Side-chain preferences of a nanobody against an Aquimarina DUF1801 protein

A tyrosine stood out on the helical face of the target, a DUF1801 domain-containing protein from Aquimarina. It belonged to a hydrophobic patch that shared the site with glutamines, acidic residues and a lysine. A nanobody (VHH) of 115 residues was edited against this surface, and each mutant was compared with the best design so far, called the reference. All structures and outcomes came from computational prediction, and none from an assay.

Target sequence: MNPVETYIFEQSENKQQILTFFHDLFVNQYGLTANIKWKIPTYYGKTWVTYLNPDKKKDGIHVCFVRGNELSEKHSILKAEGRKMVKSMYVDSLDKIPYEQFIDCIKEAITLDKTVKYKAPNSKK

Starting binder sequence: QVQLVESGGGLVQAGGSLRLSCAASGFTTTPLLQAWYRQAPGKEREWVAAIFVILGLTKYADSVKGRFTISRDNAKNTVYLQMNSLKPEDTAVYYCYVLGSDHYWGQGTQVTVSA

The two are predicted to dock like this:
């Protein structure tokens, strides 16, 4: 098994279903590259686009957008929760996902990655 | 080009049954999700049932559990909704929904359940 599949297999049954769904969406539908970083699945286009963070206590997954602060503010399903960059949506059941709104979020995030250069605050040119 | 065509709606008395079909064409990859939604007059569109294709998992809204069954014919890329024990509250336009790299809606089919 590759590292992401091994990671998913180690989770609760509910988390496995959610992780598998988003992994397939990101990799097989959008062609993002998957990796394990900081003990979580991470997904890349030109740069880091999104990651899946299982909640430590609850039986669900935070679906996180690295450059959430640069996405349109109309995406009400994404919450900053005091973070400056990352915005996320919490998912504990596949039947509760607002799929139409989520597709708008991920498509915008992929477009942002392709068209707007990310520059970390302390990075030199 | 992706196309979704619903059929099987109609008028039925309470307690009766209907079978809806959604024929999907134009997909280049296996969809992740195929689902049915419904919208009654003056209400918001609500989820009814879904098949998570890769996972092989079906899920239902509480209001239809035990009465509705979603199924898929993989060879025809067609999804069905068998609706049994219909109630007047099930009256709505039923929409087919498919998720892949984008989301797609059918035009809808009317289901009317008379008392």
């Amino acid at each position: 098994m590759n590292p992401v599949e091994t990671y998913i297999f180690e989770q609760s049954e509910n988390k496995q279903q959610i992780l598998t769904f988003f992994h397939d969406l990101f990799v097989n539908q959008y062609g993002l590259t998957a990796n394990i970083k900081w003990k979580i699945p991470t997904y890349y286009g030109k740069t880091w686009v999104t990651y899946l963070n299982p909640d430590k206590k609850k039986d669900g997954i935070h679906v996180c957008f690295v450059r959430g602060n640069e996405l349109s503010e109309k995406h009400s399903i994404l919450k900053a929760e005091g973070r400056k960059m990352v915005k996320s949506m919490y998912v504990d059941s596949l039947d509760k996902i607002p799929y139409e709104q989520f597709i708008d979020c991920i498509k915008e995030a992929i477009t942002l990655d392709k068209t707007v250069k990310y520059k970390a605050p302390n990075s030199k040119k | 080009q992706v196309q979704l065509v619903e059929s099987g709606g109609g008028l039925v008395q309470a307690g009766g049954s209907l079978r809806l079909s959604c024929a999907a064409s134009g997909f280049t990859t296996t969809p992740l999700l195929q689902a049915w939604y419904r919208q009654a007059p003056g209400k918001e569109r609500e989820w009814v049932a879904a098949i998570f294709v890769i996972l092989g998992l079906t899920k239902y809204a509480d209001s239809v559990k035990g009465r509705f069954t979603i199924s898929r014919d993989n060879a025809k890329n067609t999804v069905y909704l068998q609706m049994n024990s219909l109630k007047p509250e099930d009256t709505a336009v039923y929409y087919c929904y498919v998720l892949g790299s984008d989301h797609y809606w059918g035009q809808g089919t009317q289901v009317t359940v008379s008392a």

Numbering ran sequentially along each chain, without an antibody scheme. In the starting model, the binder's CDR1 loop met target D24, L25, Q29 and Y99, while CDR2 lay against target Q17, T20, F21, L94 and D95. CDR3 reached from target Q29 and Y30 to the helix bearing Y99, E100, I103 and K107.

1. F52->V left the nanobody a weaker predicted binder. In CDR2, the phenylalanine had rested against target F21 and L94. Valine reached both, but probably covered this hydrophobic pair less fully than the broad ring. The starting design remained the reference.

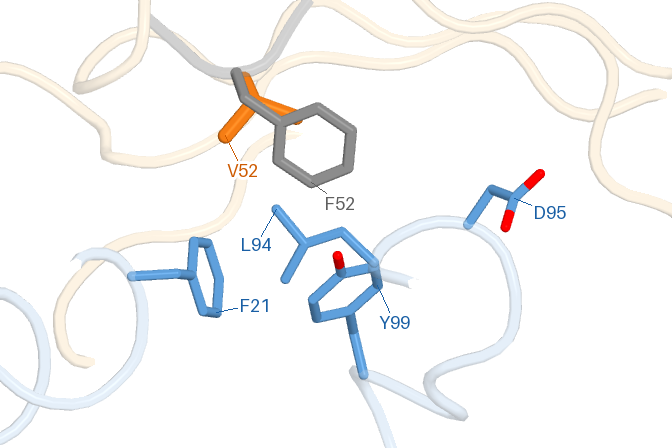
Binder F52->V beside target F21, L94, D95 and Y99, with the old side chain gray, the new one orange and target residues blue. Each close-up shows one of several predicted models, with close polar atoms joined by dashes; the text goes by what most predictions agree on, which may be fewer bonds.

2. The binder was modified through L99->V, and its predicted affinity rose. This CDR3 residue lay against target Y99 and I103 both before and after, and binder Y97 gained a hydrogen bond to the backbone of target E100. The shorter side chain may have let the loop settle more comfortably on the helix. This mutant became the reference.

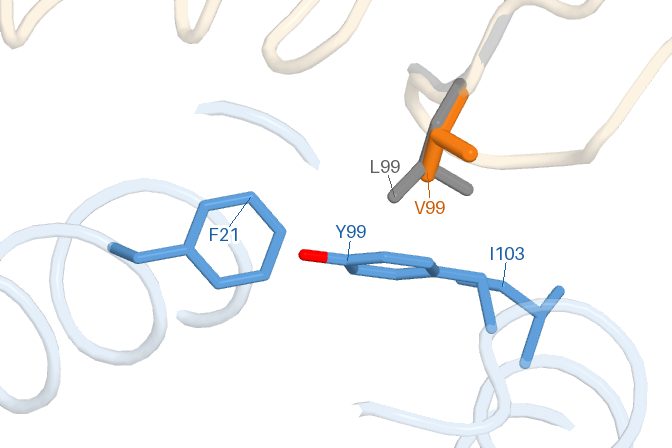
Binder L99->V beside target F21, Y99 and I103.

3. Modelled binding by the L57->I mutant resembled that of the reference. Either isomer touched target Q17 from CDR2, and binder L55 picked up a contact with target L94. Moving a methyl branch beside a flexible polar residue apparently mattered little, and the edit was not kept.

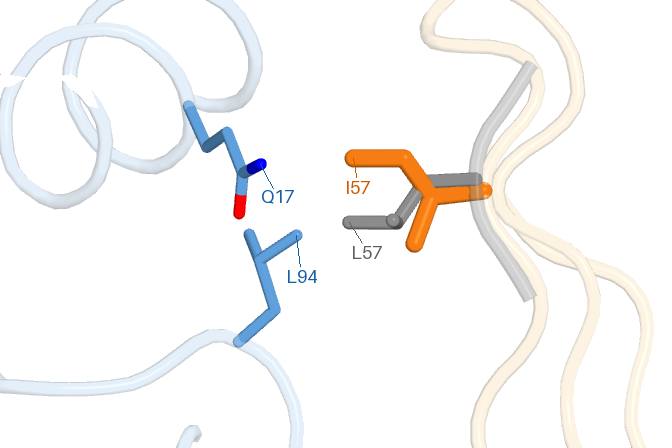
Binder L57->I near target Q17 and L94.

4. Relative to the reference, Y97->F strengthened the predicted association. The ring, at the base of CDR3, stayed against target Y99 and E100 but lost its hydrogen bond to the E100 backbone. Elsewhere, binder K59 formed a salt bridge with target D95. A hydroxyl must shed water to enter an interface, and its bond here may not have repaid that cost. The edit was carried forward.

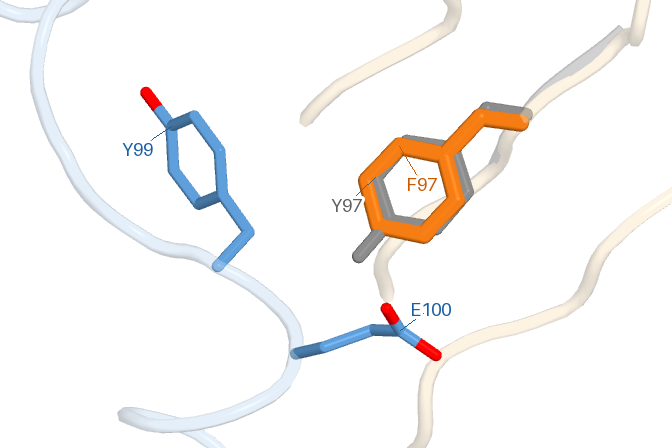
Binder Y97->F with target Y99 and E100.

5. D102->S made the nanobody a far weaker binder in the prediction. The CDR3 aspartate had formed a salt bridge with target K107, which neutral serine could not replace. Loss of that charge pair was a plausible cause, but the mutant could not be placed reliably on the target, so its contacts were unknown. The reference stood.

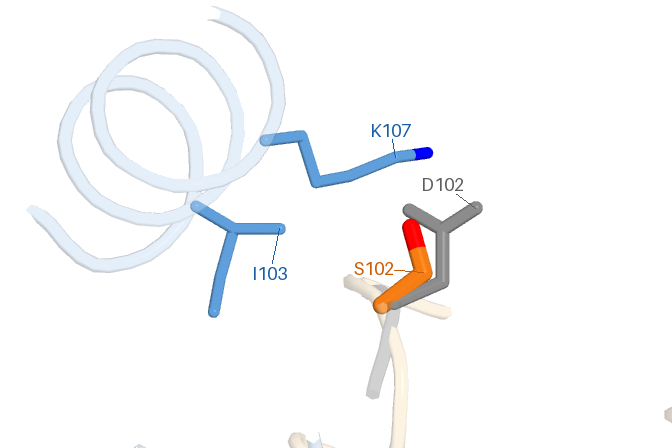
Binder D102->S, laid onto the earlier design's pose, near target I103 and K107.

6. With the edit D102->T, computed affinity fell steeply. Threonine still touched target K107 and hydrogen-bonded to it, but the salt bridge was gone, as was the one between binder K59 and target D95. Together with the serine result, this suggested that the lysine needed a negatively charged partner and that polarity alone was insufficient. Aspartate was retained.

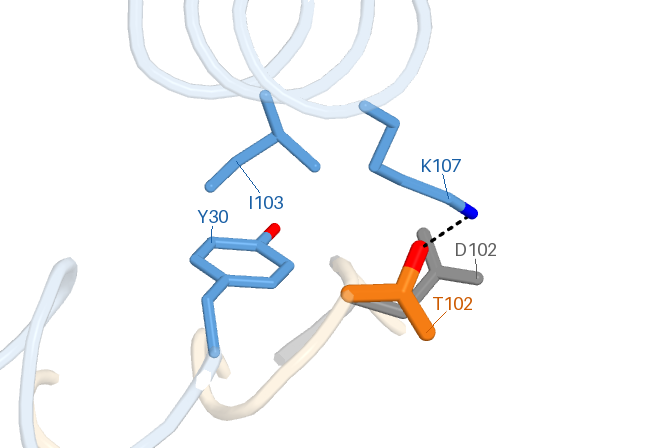
Binder D102->T beside target Y30, I103 and K107.

7. Predicted binding by the K59->Y/G100->Y mutant trailed far behind that of the reference. In CDR2, tyrosine 59 lay against target L94 and D95 without the lysine's salt bridge. In CDR3, tyrosine 100 only grazed target L25 and Q29, as glycine had, and no longer brushed I103. Binder T29 and T30 lost their hydrogen bonds to target Q29, and binder L57 replaced L55 against target Q17. The added bulk may have displaced CDR1, although the effects of the two edits could not be separated. Neither was kept.

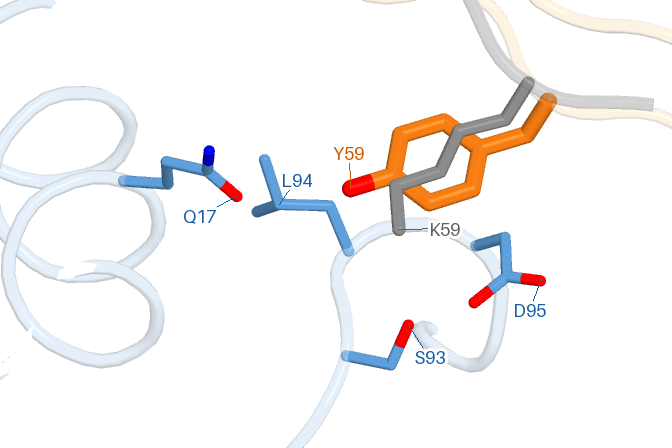
Binder K59->Y among target Q17, S93, L94 and D95.

8. Compared with the reference, K59->H weakened the modelled association. Histidine touched target L94 and gave up the lysine's contact and salt bridge with target D95. Being shorter and mostly uncharged, it was probably a poorer partner for that acidic residue, and lysine stayed.

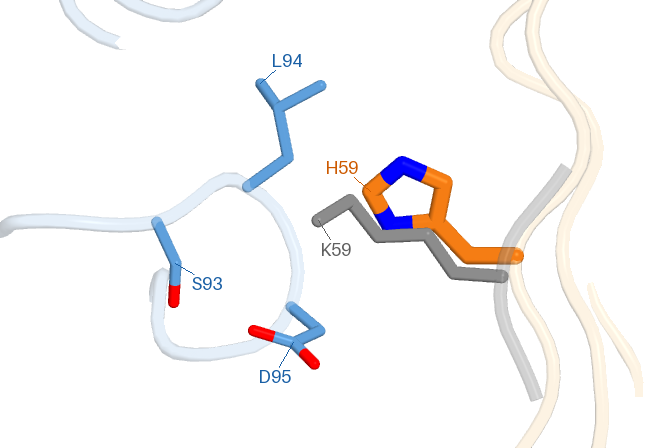
Binder K59->H near target S93, L94 and D95.

9. V99->W left a much weaker predicted binder. Tryptophan kept valine's contacts with target Y99 and I103, extended to target F21, L25 and F102, and hydrogen-bonded to the Y99 backbone. These added contacts did not explain the loss. Since valine had also outperformed leucine, a reasonable inference was that space was limited and larger residues strained the fit. Valine was retained.

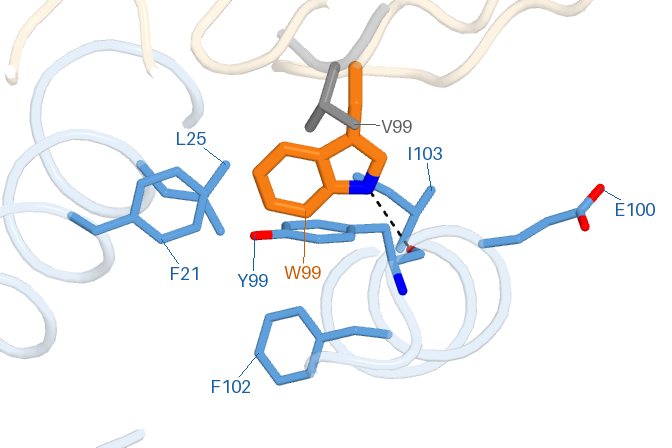
Binder V99->W among target F21, L25, Y99, E100, F102 and I103.

10. The binder was altered through G100->A/S101->A, and its expected affinity rose. Alanine 100 brushed target Y30 in addition to L25, Q29 and I103. Residue 101 bonded to target Q29 and Y30 through its backbone, so those hydrogen bonds survived the loss of the hydroxyl. The alanines may have stiffened CDR3 or better suited the partly hydrophobic surface, but neither could be credited alone. Both were carried forward, although the salt bridge from binder K59 to target D95 had disappeared.

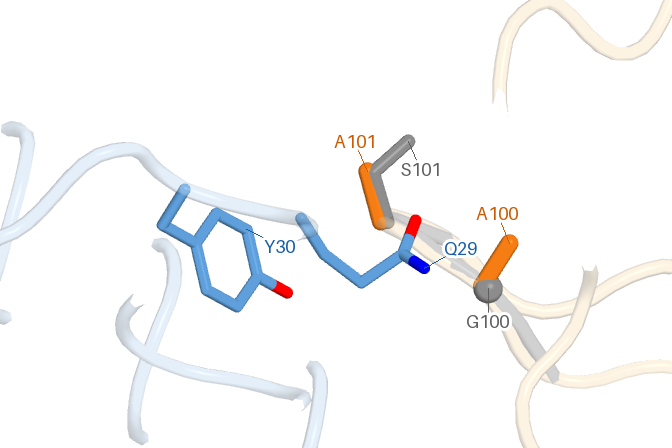
Binder G100->A/S101->A with target Q29 and Y30.

11. Computed binding by the H103->Y mutant surpassed that of the reference. Both CDR3 rings rested on target E100 and I103, and the bridge from binder K59 to target D95 returned. The larger ring possibly covered the isoleucine and the aliphatic stem of the glutamate more fully. This mutant became the reference.

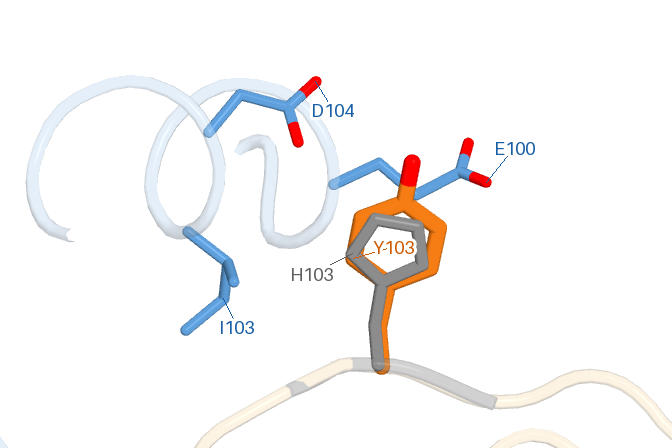
Binder H103->Y beside target E100, I103 and D104.

12. Relative to the updated reference, L57->I did not appreciably alter the predicted association. Leucine had only skimmed target Q17 and L94, whereas isoleucine sat more firmly on Q17. Binder K59 gained contact with target L94 and lost its bridge to D95, another sign that this bridge did not decide outcomes by itself. Leucine stayed.

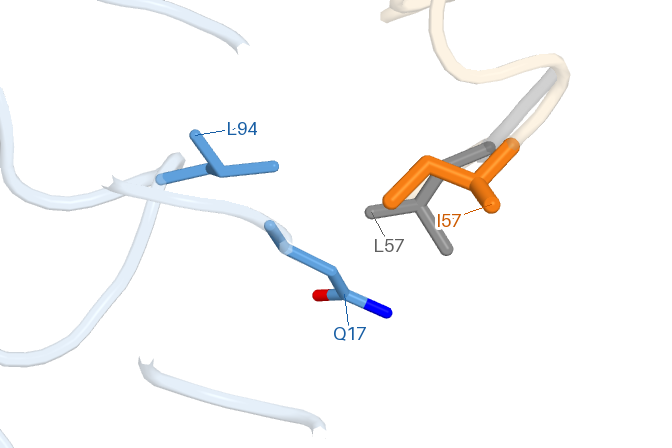
Binder L57->I with target Q17 and L94.

13. I54->E left an about equally good predicted binder. The CDR2 isoleucine had scarcely reached target D24, and glutamate placed a like charge near it. Repulsion might have been expected, but water may have screened the charges at this peripheral position. The edit was not adopted.

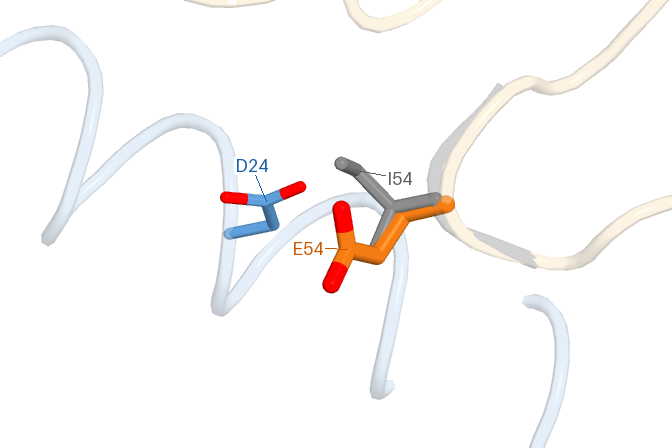
Binder I54->E near target D24.

14. When the binder was modified through F52->M, its modelled affinity fell. Methionine kept contact with target F21 but traded L94 for T20, and binder K59 disengaged from target D95. As with valine, hydrophobicity alone seemed inadequate, which pointed to the value of a rigid ring spanning target F21 and L94. Phenylalanine was retained.

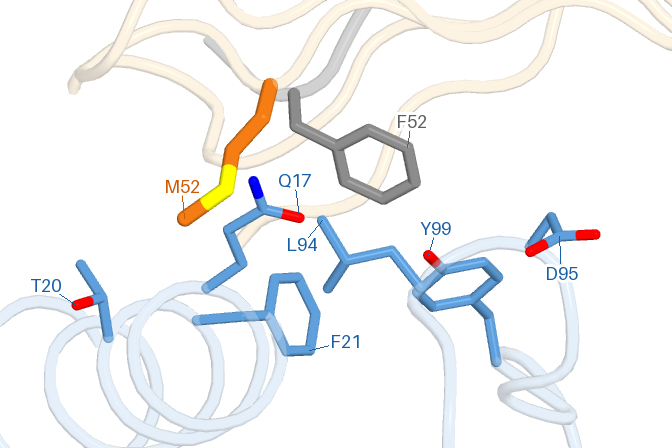
Binder F52->M among target Q17, T20, F21, L94, D95 and Y99.

15. Predicted binding by the L32->Y mutant trailed that of the reference. In CDR1, tyrosine preserved leucine's contacts with target F21, D24, L25 and Q29 and added hydrogen bonds to the side chain and backbone of D24. The contacts alone did not account for the decline, though crowding or burial of the hydroxyl may have outweighed the new bonds. The reference was unchanged.

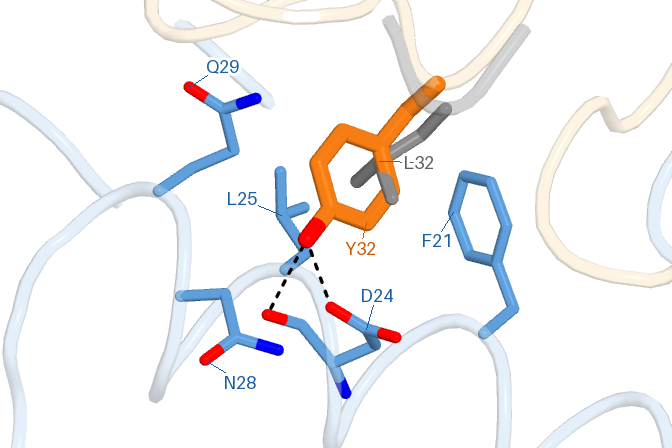
Binder L32->Y among target F21, D24, L25, N28 and Q29.

16. Against the reference, L55->I left the computed association essentially unchanged. Isoleucine kept this CDR2 position on target Q17 and T20 and also reached F21. The two isomers appeared interchangeable here, and the edit was not kept.

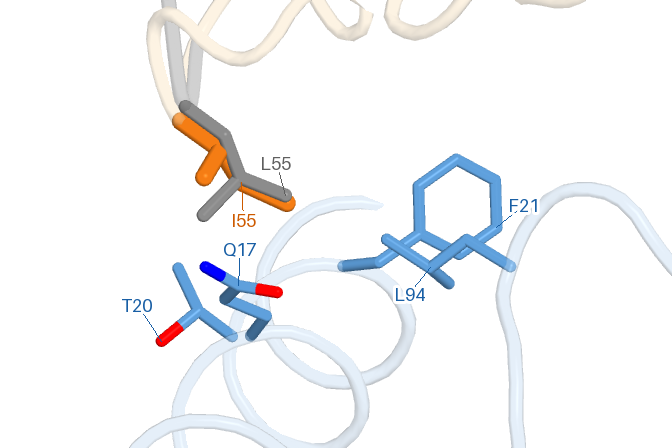
Binder L55->I beside target Q17, T20, F21 and L94.

The best design overall was mutant 11, which carried Y97->F/L99->V/G100->A/S101->A/H103->Y, all in CDR3. It was predicted to bind far better than the starting design, and its interface was modelled with confidence.

Final binder sequence: QVQLVESGGGLVQAGGSLRLSCAASGFTTTPLLQAWYRQAPGKEREWVAAIFVILGLTKYADSVKGRFTISRDNAKNTVYLQMNSLKPEDTAVYYCFVVAADYYWGQGTQVTVSA

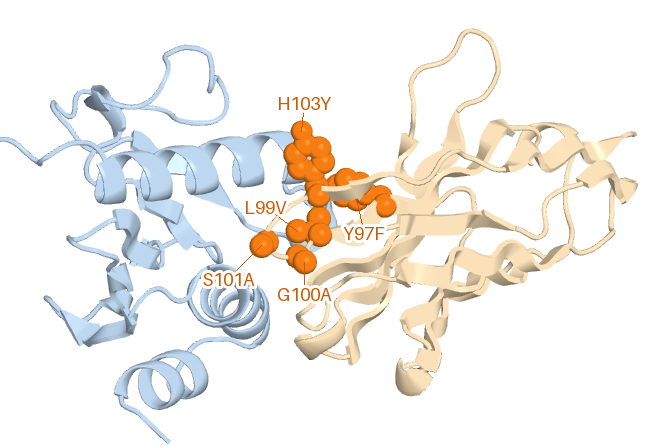
The whole final complex, with the target pale blue, the binder pale orange and the side chains that differ from the start as orange spheres.

Taken together, the predictions favored a closely fitted, largely hydrophobic CDR3 along target Y99, E100 and I103. On the binder, this meant phenylalanine at 97, a compact valine at 99, tyrosine at 103 and, as a pair, alanines at 100 and 101. They strongly favored binder D102 opposite target K107. Outside CDR3, they preferred the aromatic binder F52 across target F21 and L94, the aliphatic binder L32 near target L25, and binder K59 near target D95, although its salt bridge came and went. Hydrogen bonds from binder T29 and T30 to target Q29, and contacts from framework W47 and W105 to target D95 and E100 respectively, completed the interface, but those binder residues were never edited.

Binder positions 54, 55 and 57 tolerated the edits tried without predicted gain. The changes to avoid, by these predictions, were neutralizing position 102, placing a bulky ring at 99 or 32, removing the ring at 52, putting histidine at 59, and introducing tyrosines at 59 and 100 together. On this surface, matching size and charge appeared to matter more than adding contacts or hydrogen bonds.